A phenylalanine on a loop of gas vesicle protein F (GvpF) from Haloferax mediterranei stood out in the target site, surrounded by heavy-chain side chains of an antibody Fv and flanked in sequence by nearby aspartates.

Target sequence: MSDNLYTYGVIEQEDIELEIDGVAGAERVYTVDYRTLSAVVSDIDTTDPERTDEDVQVHNTVLQHVLEYDGGRTVVPMSFGMAFKNGRTLKGVMRGARRALRSALNDIEGTVELGVKIITSSEGGVSHDAIRADIGDRLSELSINETENDLFSDRLVVNKSYLVARDRRDDFDAAIDTIEEEYGDELTVQYTGPWAPYNFVDIHIGADQQRGR

Starting Fv: VH: EVQLVESGGGLVKPGGSLRLSCAASGFTFSKYAMHWVRQTPEKRLEWVATISSGGSYTTFPDSVKGRFTISRDNAKNSLYLQMNSLRAEDTAVYYCARHTYYDRMKEHFAFDVWGQGTTVTVSS VL: DIVMTQTPLSLSVTPGQPASISCKSSQRLLHSYNEDYLNWYLQKPGQSPQLLIYYVSKRASGVPDRFSGSGSGTDFTLKISRVEAEDVGVYYCMQATHRPYTFGGGTKVEIK

Here is the predicted structure of the unmutated complex.
């Protein structure tokens, strides 16, 4: 009944309609076009959606699905909770952000984000610096960019996000497998993704552009 | 009862040094990352330092980097802040704070337990 | 450094009435996989700060359900559905998505 739209992300213009679970119990995810861009949306009864762990996971699952669906595409992810009063409002926000959205799509074209955490079996045995340097050199060689996340436990020697071209994903996967084989029980690797490149996109849709909230 | 108690504050001249201590009790200290946070006379809160649970990783904002050192002694349930080359703008109440415990494989960030604070005054 | 701007700077509320505090960041606070490390702290008169809300909307242990947090991206809100006398103090937002971790300037809540 409502015209409100919940937004997951922005892609190059493409008509997509998927019957998958969406935020706030939505059962359909589809696209709204603005020129050469499409917003990935679902219907919602409010412009101020409740932030729950379940719906944050649904938001991420929708983005992963769109990222990989039908051969995959470049996805600029939006923060949870970006909902707009109607399609006209959404297109107005896209108009205001068109240059930034296009720049973001270009910057991450053909890429995915992969998360890597390396956890040692000991707190200070074999040099953590040596392990970090070895693994870092090997994975950085296969990536376009990387970010470091905080290290709060001494057993966590790598906590990084990597921006990886889709055509290097198999090489990256193989590098992870090789690292696991070489280090054996000395390390546990937590390898996640693919994700829309959250950590590699700097898109500014300010409070004024979220009027429908 | 989970408790953090700071000590070692006082009056010091610019360029001087102080060492703050934080005594922890009521929880397994060695499983938690710890922080120092200060509150200026204008009541602004500023993060000052972080140390990992085993002590191997430390981070600081640029405003104190190179002047402050954070350390811990897990056998004594104690956290320390060594402050060197003190400046007037370092005048504040210094709190130690416990990093929230990670659950359900999610990384959370919060200062879930704070001490009562110790006052540092840097003045000629 | 990310600047956290709180409004209003002070708030005088009749007991039992709602209150709302805004916190705006100078940059998007998105962390991996839609995690916004945005916390709220309350410092009651004469006390150290205490955690109220973490991860935008999760209440810390022992915090009454009249406190709620919401928001995403750059805009975050703390709401108190019915202000009580013990809610007096200074409320601070804090972001930990990007180092250095930064706090808002504070919002003082008083009873009319």
């Amino acid at each position: 009944m409502s015209d409100n739209l919940y937004t997951y992300g922005v892609i190059e213009q493409e008509d997509i309609e998927l019957e998958i679970d969406g935020v706030a119990g939505a059962e359909r995810v589809y696209t709204v076009d603005y020129r050469t861009l499409s917003a990935v949306v679902s219907d919602i009864d409010t412009t101020d959606p409740e932030r729950t762990d379940e719906d944050v996971q649904v938001h991420n699952t929708v983005l992963q699905h769109v990222l990989e669906y039908d051969g995959g595409r470049t996805v600029v992810p939006m923060s949870f909770g970006m909902a707009f009063k109607n399609g006209r409002t959404l297109k107005g926000v896209m108009r205001g952000a068109r240059r930034a959205l296009r720049s973001a799509l270009n910057d991450i074209e053909g890429t995915v984000e992969l998360g890597v955490k390396i956890i040692t079996s000991s707190e200070g045995g074999v040099s953590h610096d040596a392990i970090r340097a070895d693994i870092g050199d090997r994975l950085s060689e296969l990536s376009i960019n990387e970010t470091e996340n905080d290290l709060f436990s001494d057993r966590l020697v790598v906590n990084k996000s990597y921006l990886v071209a889709r055509d290097r994903r198999d090489d990256f996967d193989a590098a992870i497998d090789t690292i696991e084989e070489e280090y054996g029980d000395e390390l546990t690797v937590q390898y996640t993704g693919p994700w829309a490149p959250y950590n590699f996109v700097d898109i500014h849709i300010g409070a004024d552009q979220q009027r429908g909230r | 009862e989970v408790q953090l108690v700071e000590s070692g504050g006082g009056l010091v001249k610019p360029g001087g040094s102080l060492r703050l201590s934080c005594a922890a009790s009521g929880f397994t200290f060695s499983k938690y990352a710890m922080h120092w946070v200060r509150q200026t006379p204008e009541k602004r809160l500023e993060w000052v330092a972080t140390i990992s649970s085993g002590g191997s990783y430390t981070t600081f904002p640029d405003s104190v980097k190179g002047r402050f050192t954070i350390s811990r002694d897990n056998a004594k349930n104690s956290l320390y802040l060594q402050m060197n080359s003190l400046r007037a703008e370092d005048t504040a109440v210094y709190y130690c704070a416990r990093h929230t415990y990670y659950d359900r494989m999610k990384e959370h960030f919060a200062f879930d337990v704070w001490g009562q604070g110790t006052t540092v005054t840097v003045s000629s | 450094d990310i600047v956290m701007t709180q409004t209003p700077l002070s708030l005088s509320v009749t007991p039992g009435q709602p209150a709302s505090i805004s916190c705006k960041s100078s940059q998007r606070l998105l962390h991996s996989y839609n995690e916004d490390y945005l916390n709220w702290y309350l410092q009651k008169p004469g006390q150290s700060p205490q955690l109220l809300i973490y991860y935008v909307s999760k209440r810390a242990s022992g915090v009454p359900d009249r406190f709620s947090g919401s928001g995403s991206g750059t805009d975050f809100t703390l709401k108190i559905s019915r202000v009580e006398a013990e809610d007096v103090g200074v409320y601070y937002c804090m972001q930990a998505t990007h180092r250095p971790y930064t706090f808002g300037g504070g919002t003082k809540v008083e009873i009319k």

All structures and outcomes were computed rather than measured, with each effect reflecting how a predicted interface scored. Numbering is sequential along each chain; H: and L: mark the binder's heavy and light chains, and target residues carry no prefix. Each mutant was compared with the parent sequence, the best design at that point.

## Mutant 1: H:His99

H:p.His99Tyr was far inferior by the score. In CDR-H3, the histidine had rested against the central phenylalanine, Phe152. The larger tyrosine may have crowded this spot, but the mutant could not be placed reliably on the target.

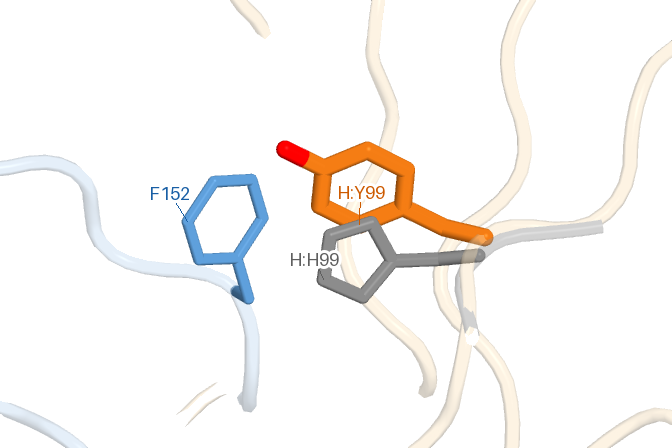
H:p.His99Tyr beside Phe152, with the old side chain gray, the new one orange and the target blue. Only one of the repeated predictions is pictured each time, with dashes for its possible hydrogen bonds; the description keeps to bonds found in a majority of the models.

## Mutant 2: L:Arg28

L:p.Arg28Lys also scored as far inferior. The CDR-L1 arginine had hydrogen-bonded to the Val201 backbone. Lysine kept the charge, suggesting that reach or hydrogen-bond geometry mattered, although the modelled complex was too uncertain to confirm this.

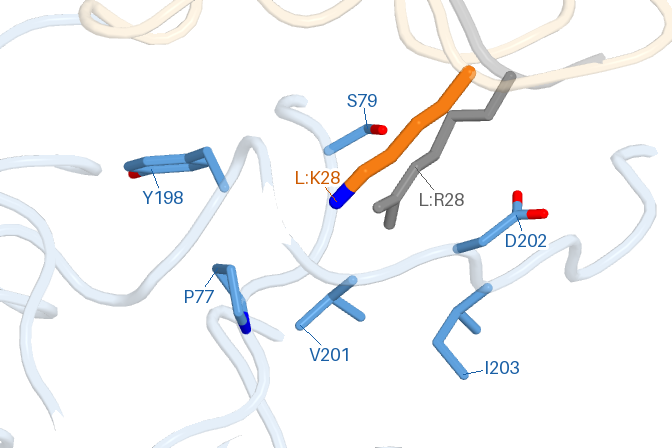
L:p.Arg28Lys with Pro77, Tyr198, Val201 and Asp202.

## Mutant 3: H:His99

By the score, H:p.His99Ser was markedly inferior to the parent sequence. No dependable binding arrangement emerged. Since both a larger and a smaller residue fared poorly, histidine probably offered a particular fit against Phe152.

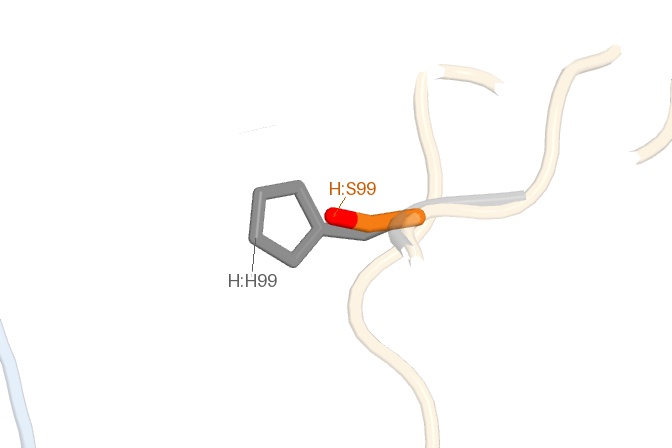
H:p.His99Ser, with the old binder overlaid on the new pose.

## Mutant 4: H:Ser56 and L:Ser32

Combining H:p.Ser56Lys with L:p.Ser32Leu gave a far inferior score. H:Ser56 had hydrogen-bonded to Asp154 through its backbone and side chain, and L:Ser32 to Asn199. Both hydroxyls were removed, but without a trustworthy model of the complex neither loss could be singled out.

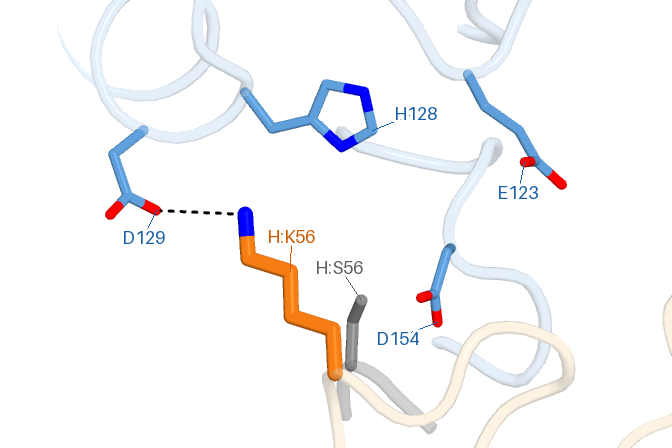
H:p.Ser56Lys with Glu123, His128, Asp129 and Asp154.

## Mutant 5: H:Ser53 and L:Arg99

The pair H:p.Ser53Met and L:p.Arg99Met was likewise far inferior. H:Ser53 had shared a backbone hydrogen bond with Phe152, while L:Arg99 in CDR-L3 had formed a salt bridge with Asp150. Added bulk or lost charge could have been responsible; the mutant's contacts remained unresolved.

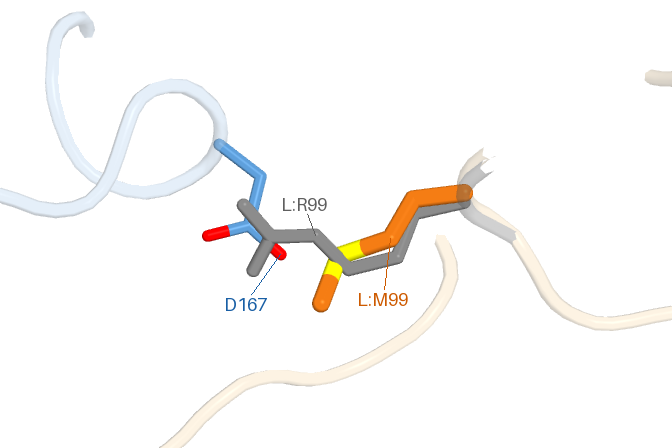
L:p.Arg99Met near Asp167, with the old binder overlaid on the new pose.

## Mutant 6: H:Thr59 and H:Met105

H:p.Thr59Tyr with H:p.Met105Trp was superior by the score, and both replacements were carried forward. In CDR-H2, the threonine had lacked a stable target contact, whereas H:Tyr59 lay against Asp150 and hydrogen-bonded to the Leu151 backbone. In CDR-H3, the methionine had only grazed Gln190, whereas H:Trp105 covered Lys117, Ile119, Thr188 and Gln190 and bonded to Lys117 through its backbone. The larger rings plausibly filled empty space, outweighing losses such as the salt bridge from H:Glu107 to Lys117.

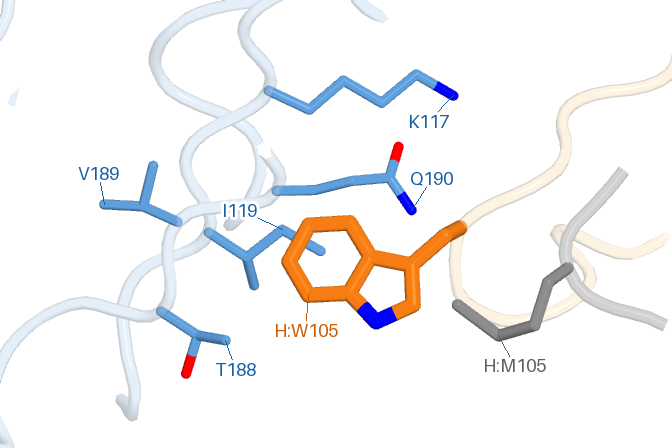
H:p.Met105Trp with Lys117, Ile119, Thr188 and Gln190.

## Mutant 7: L:Tyr33

L:p.Tyr33Pro left the score essentially unchanged and was not retained. Proline preserved the backbone hydrogen bond to Asn60 and the packing against Trp195, and also reached Tyr198. An aromatic ring therefore seemed dispensable here.

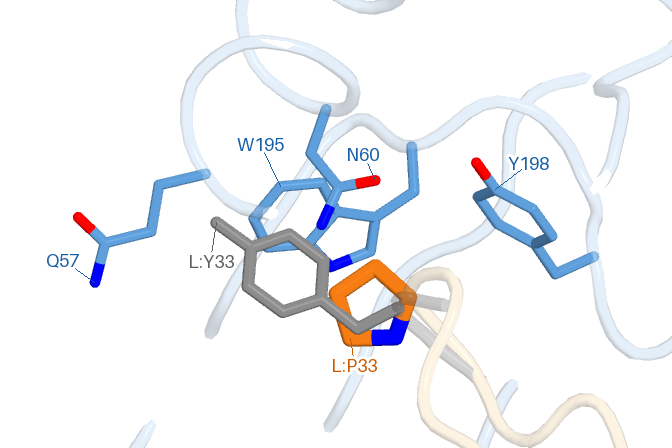
L:p.Tyr33Pro with Gln57, Asn60, Trp195 and Tyr198.

## Mutant 8: L:Tyr33

L:p.Tyr33Ile proved slightly inferior. Isoleucine kept the tyrosine's contacts and added packing against Asn60 and Tyr198, so local interactions did not explain the dip. It may have reflected H:Trp105 losing touch with Lys117 and Ile119.

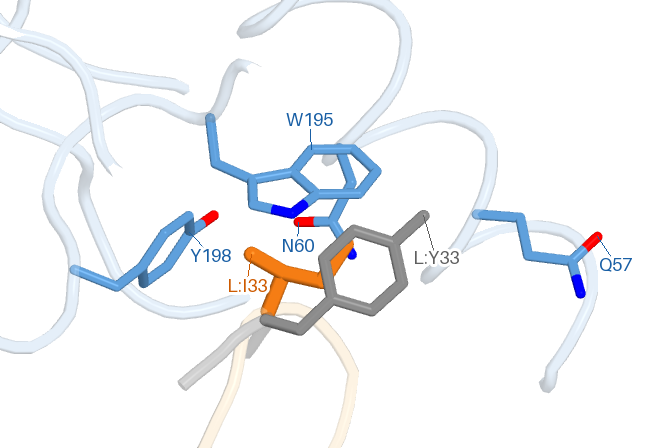
L:p.Tyr33Ile with Gln57, Asn60, Trp195 and Tyr198.

## Mutant 9: H:Phe109

H:p.Phe109Arg earned a superior score and entered the parent sequence. This CDR-H3 arginine still leaned on Phe152, as the phenylalanine had, and added a salt bridge to Asp150. Its long chain and charged tip apparently suited a surface where an aromatic ring adjoined a carboxylate, even though H:Glu107 lost its hydrogen bond to Asn159.

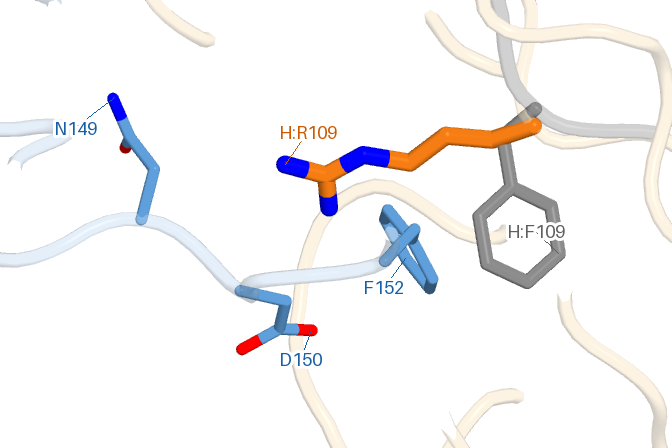
H:p.Phe109Arg with Asn149, Asp150 and Phe152.

## Mutant 10: H:Gly54 and H:Arg104

Together, H:p.Gly54Asn and H:p.Arg104Leu were inferior by the score. Where the arginine had merely brushed Ile119, H:Leu104 packed against Ile119 and Arg155 and made a backbone hydrogen bond to Lys117. H:Asn54 kept the glycine's bond to Asp154 and added packing there, but the backbones of H:Ser53, H:Gly55 and H:Ser56 released that aspartate. Replacing a flexible glycine may have distorted this CDR-H2 turn, although neither replacement was tested alone.

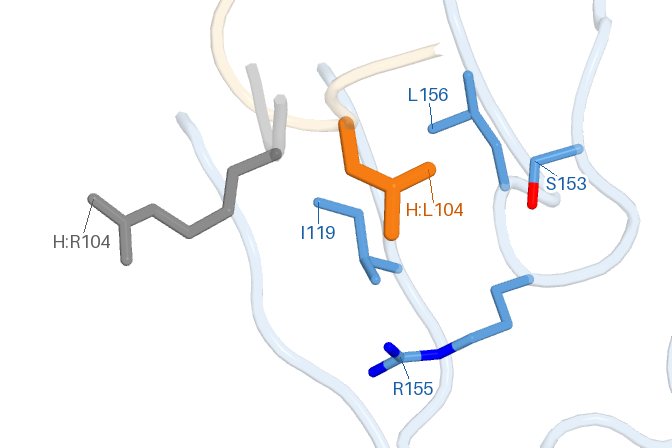
H:p.Arg104Leu with Ile119, Ser153, Arg155 and Leu156.

## Mutant 11: L:Tyr101

L:p.Tyr101Lys was inferior to the parent sequence. In CDR-L3, a hydrogen bond to Asp150 became a salt bridge, but H:Trp105 lost packing against Lys117, Ile119 and Thr188, and H:Arg104 approached the like-charged Arg155. With L:Arg99 and H:Arg109 already paired with Asp150, further positive charge may have been excessive.

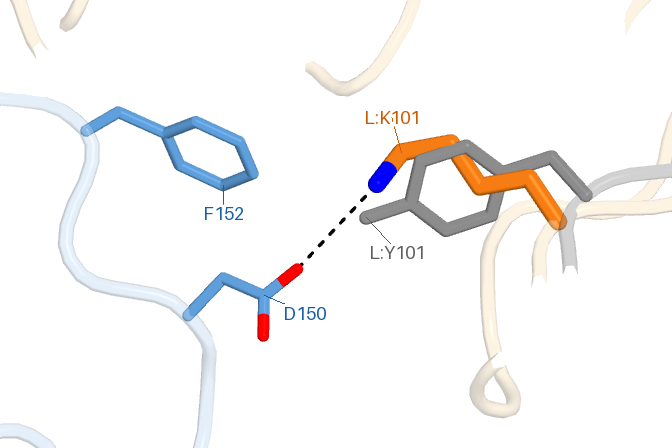
L:p.Tyr101Lys with Asp150 and Phe152.

## Mutant 12: H:Arg104 and L:Leu30

The mutant carrying H:p.Arg104Phe and L:p.Leu30Tyr was superior by the score and became the parent sequence. Unlike the barely engaged arginine, H:Phe104 settled among Ile119, Ser153, Arg155 and Leu156, its backbone bonding to Lys117 and Gln190. Neighbouring H:Trp105 gave up Lys117 and Ile119. L:Tyr30 retained the leucine's contact with Tyr198 and added packing and a hydrogen bond at Ser79. Either ring could have contributed, as could removing a positive charge near Arg155.

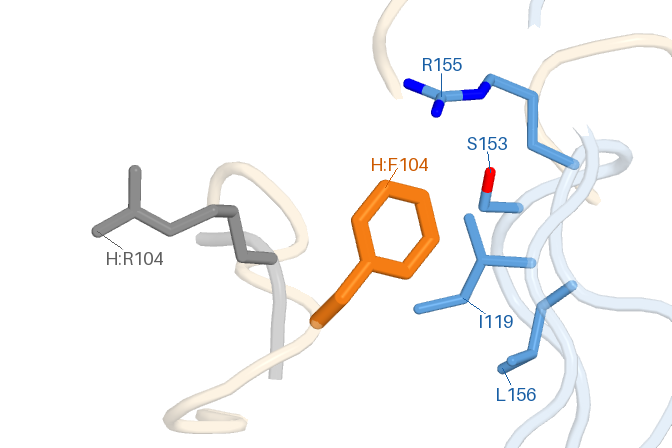
H:p.Arg104Phe with Ile119, Ser153, Arg155 and Leu156.

## Mutant 13: L:Val56

With L:p.Val56Trp the score stayed about level, and the parent sequence stood. Both side chains rested on Arg51 from CDR-L2, and the larger one found no additional partner.

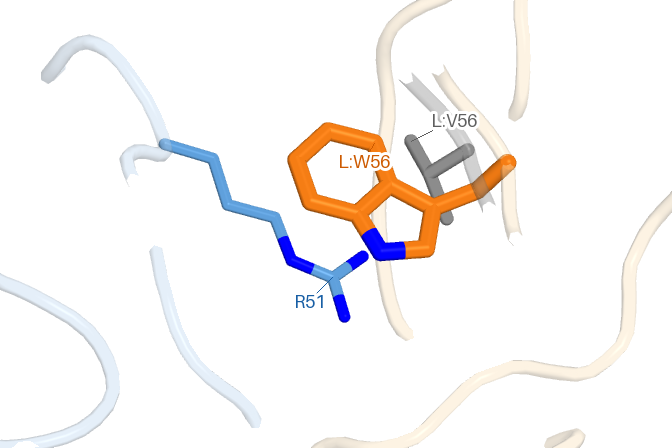
L:p.Val56Trp beside Arg51.

## Mutant 14: H:Ser56 and L:Tyr30

H:p.Ser56Lys with L:p.Tyr30Leu was comparable by the score and was not adopted. H:Lys56 kept the backbone bond to Asp154, trading the serine's side-chain bond for contact with His128 and a salt bridge to Asp129. L:Leu30 lost Ser79 but kept Tyr198. These effects may have cancelled, or each been small. Tolerance of lysine here cast suspicion on L:p.Ser32Leu in mutant 4, although the backgrounds differed.

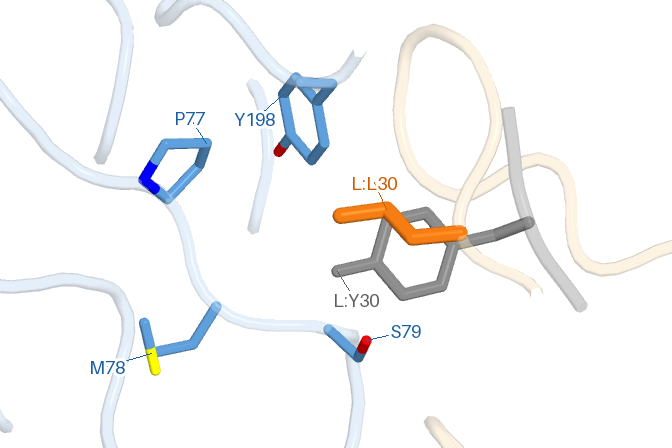
L:p.Tyr30Leu with Pro77, Met78, Ser79 and Tyr198.

## Overall design and target preferences

Mutant 12 was the best design, far superior to the start by the score. It carried H:p.Thr59Tyr, H:p.Arg104Phe, H:p.Met105Trp, H:p.Phe109Arg and L:p.Leu30Tyr.

Final Fv: VH: EVQLVESGGGLVKPGGSLRLSCAASGFTFSKYAMHWVRQTPEKRLEWVATISSGGSYTYFPDSVKGRFTISRDNAKNSLYLQMNSLRAEDTAVYYCARHTYYDFWKEHRAFDVWGQGTTVTVSS VL: DIVMTQTPLSLSVTPGQPASISCKSSQRLYHSYNEDYLNWYLQKPGQSPQLLIYYVSKRASGVPDRFSGSGSGTDFTLKISRVEAEDVGVYYCMQATHRPYTFGGGTKVEIK

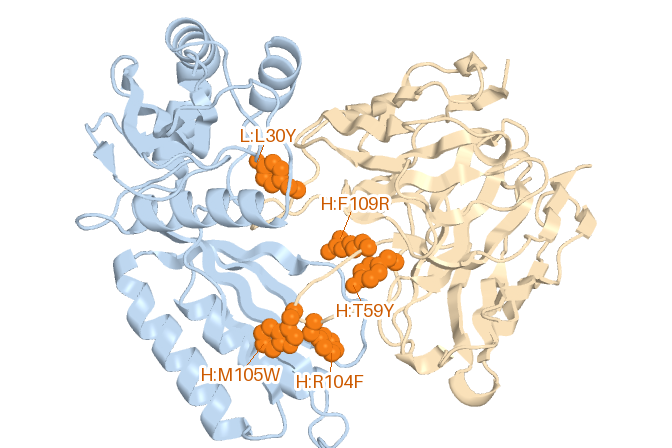
The final complex, with the target pale blue, the binder pale orange and side chains differing from the start as orange spheres.

The predictions favored enclosing Phe152 with H:Ala33, H:Thr50, H:Ser52 and H:His99, while the serine- and glycine-rich turn from H:Ser52 to H:Ser56 held Asp154. Around Asp150 they favored arginines at H:109 and L:99 alongside a neutral L:Tyr101. Aromatic residues at H:59, H:104, H:105 and L:30 broadened the modelled interface, although their benefits were seen only in pairs. L:33 and L:56 accepted other side chains without gain.

The predictions argued against tyrosine or serine at H:99 and lysine at L:28 or L:101. Less certainly, because the evidence came from paired replacements, they also discouraged giving up H:Gly54, the small serines at H:53 and L:32, or the charge of L:Arg99.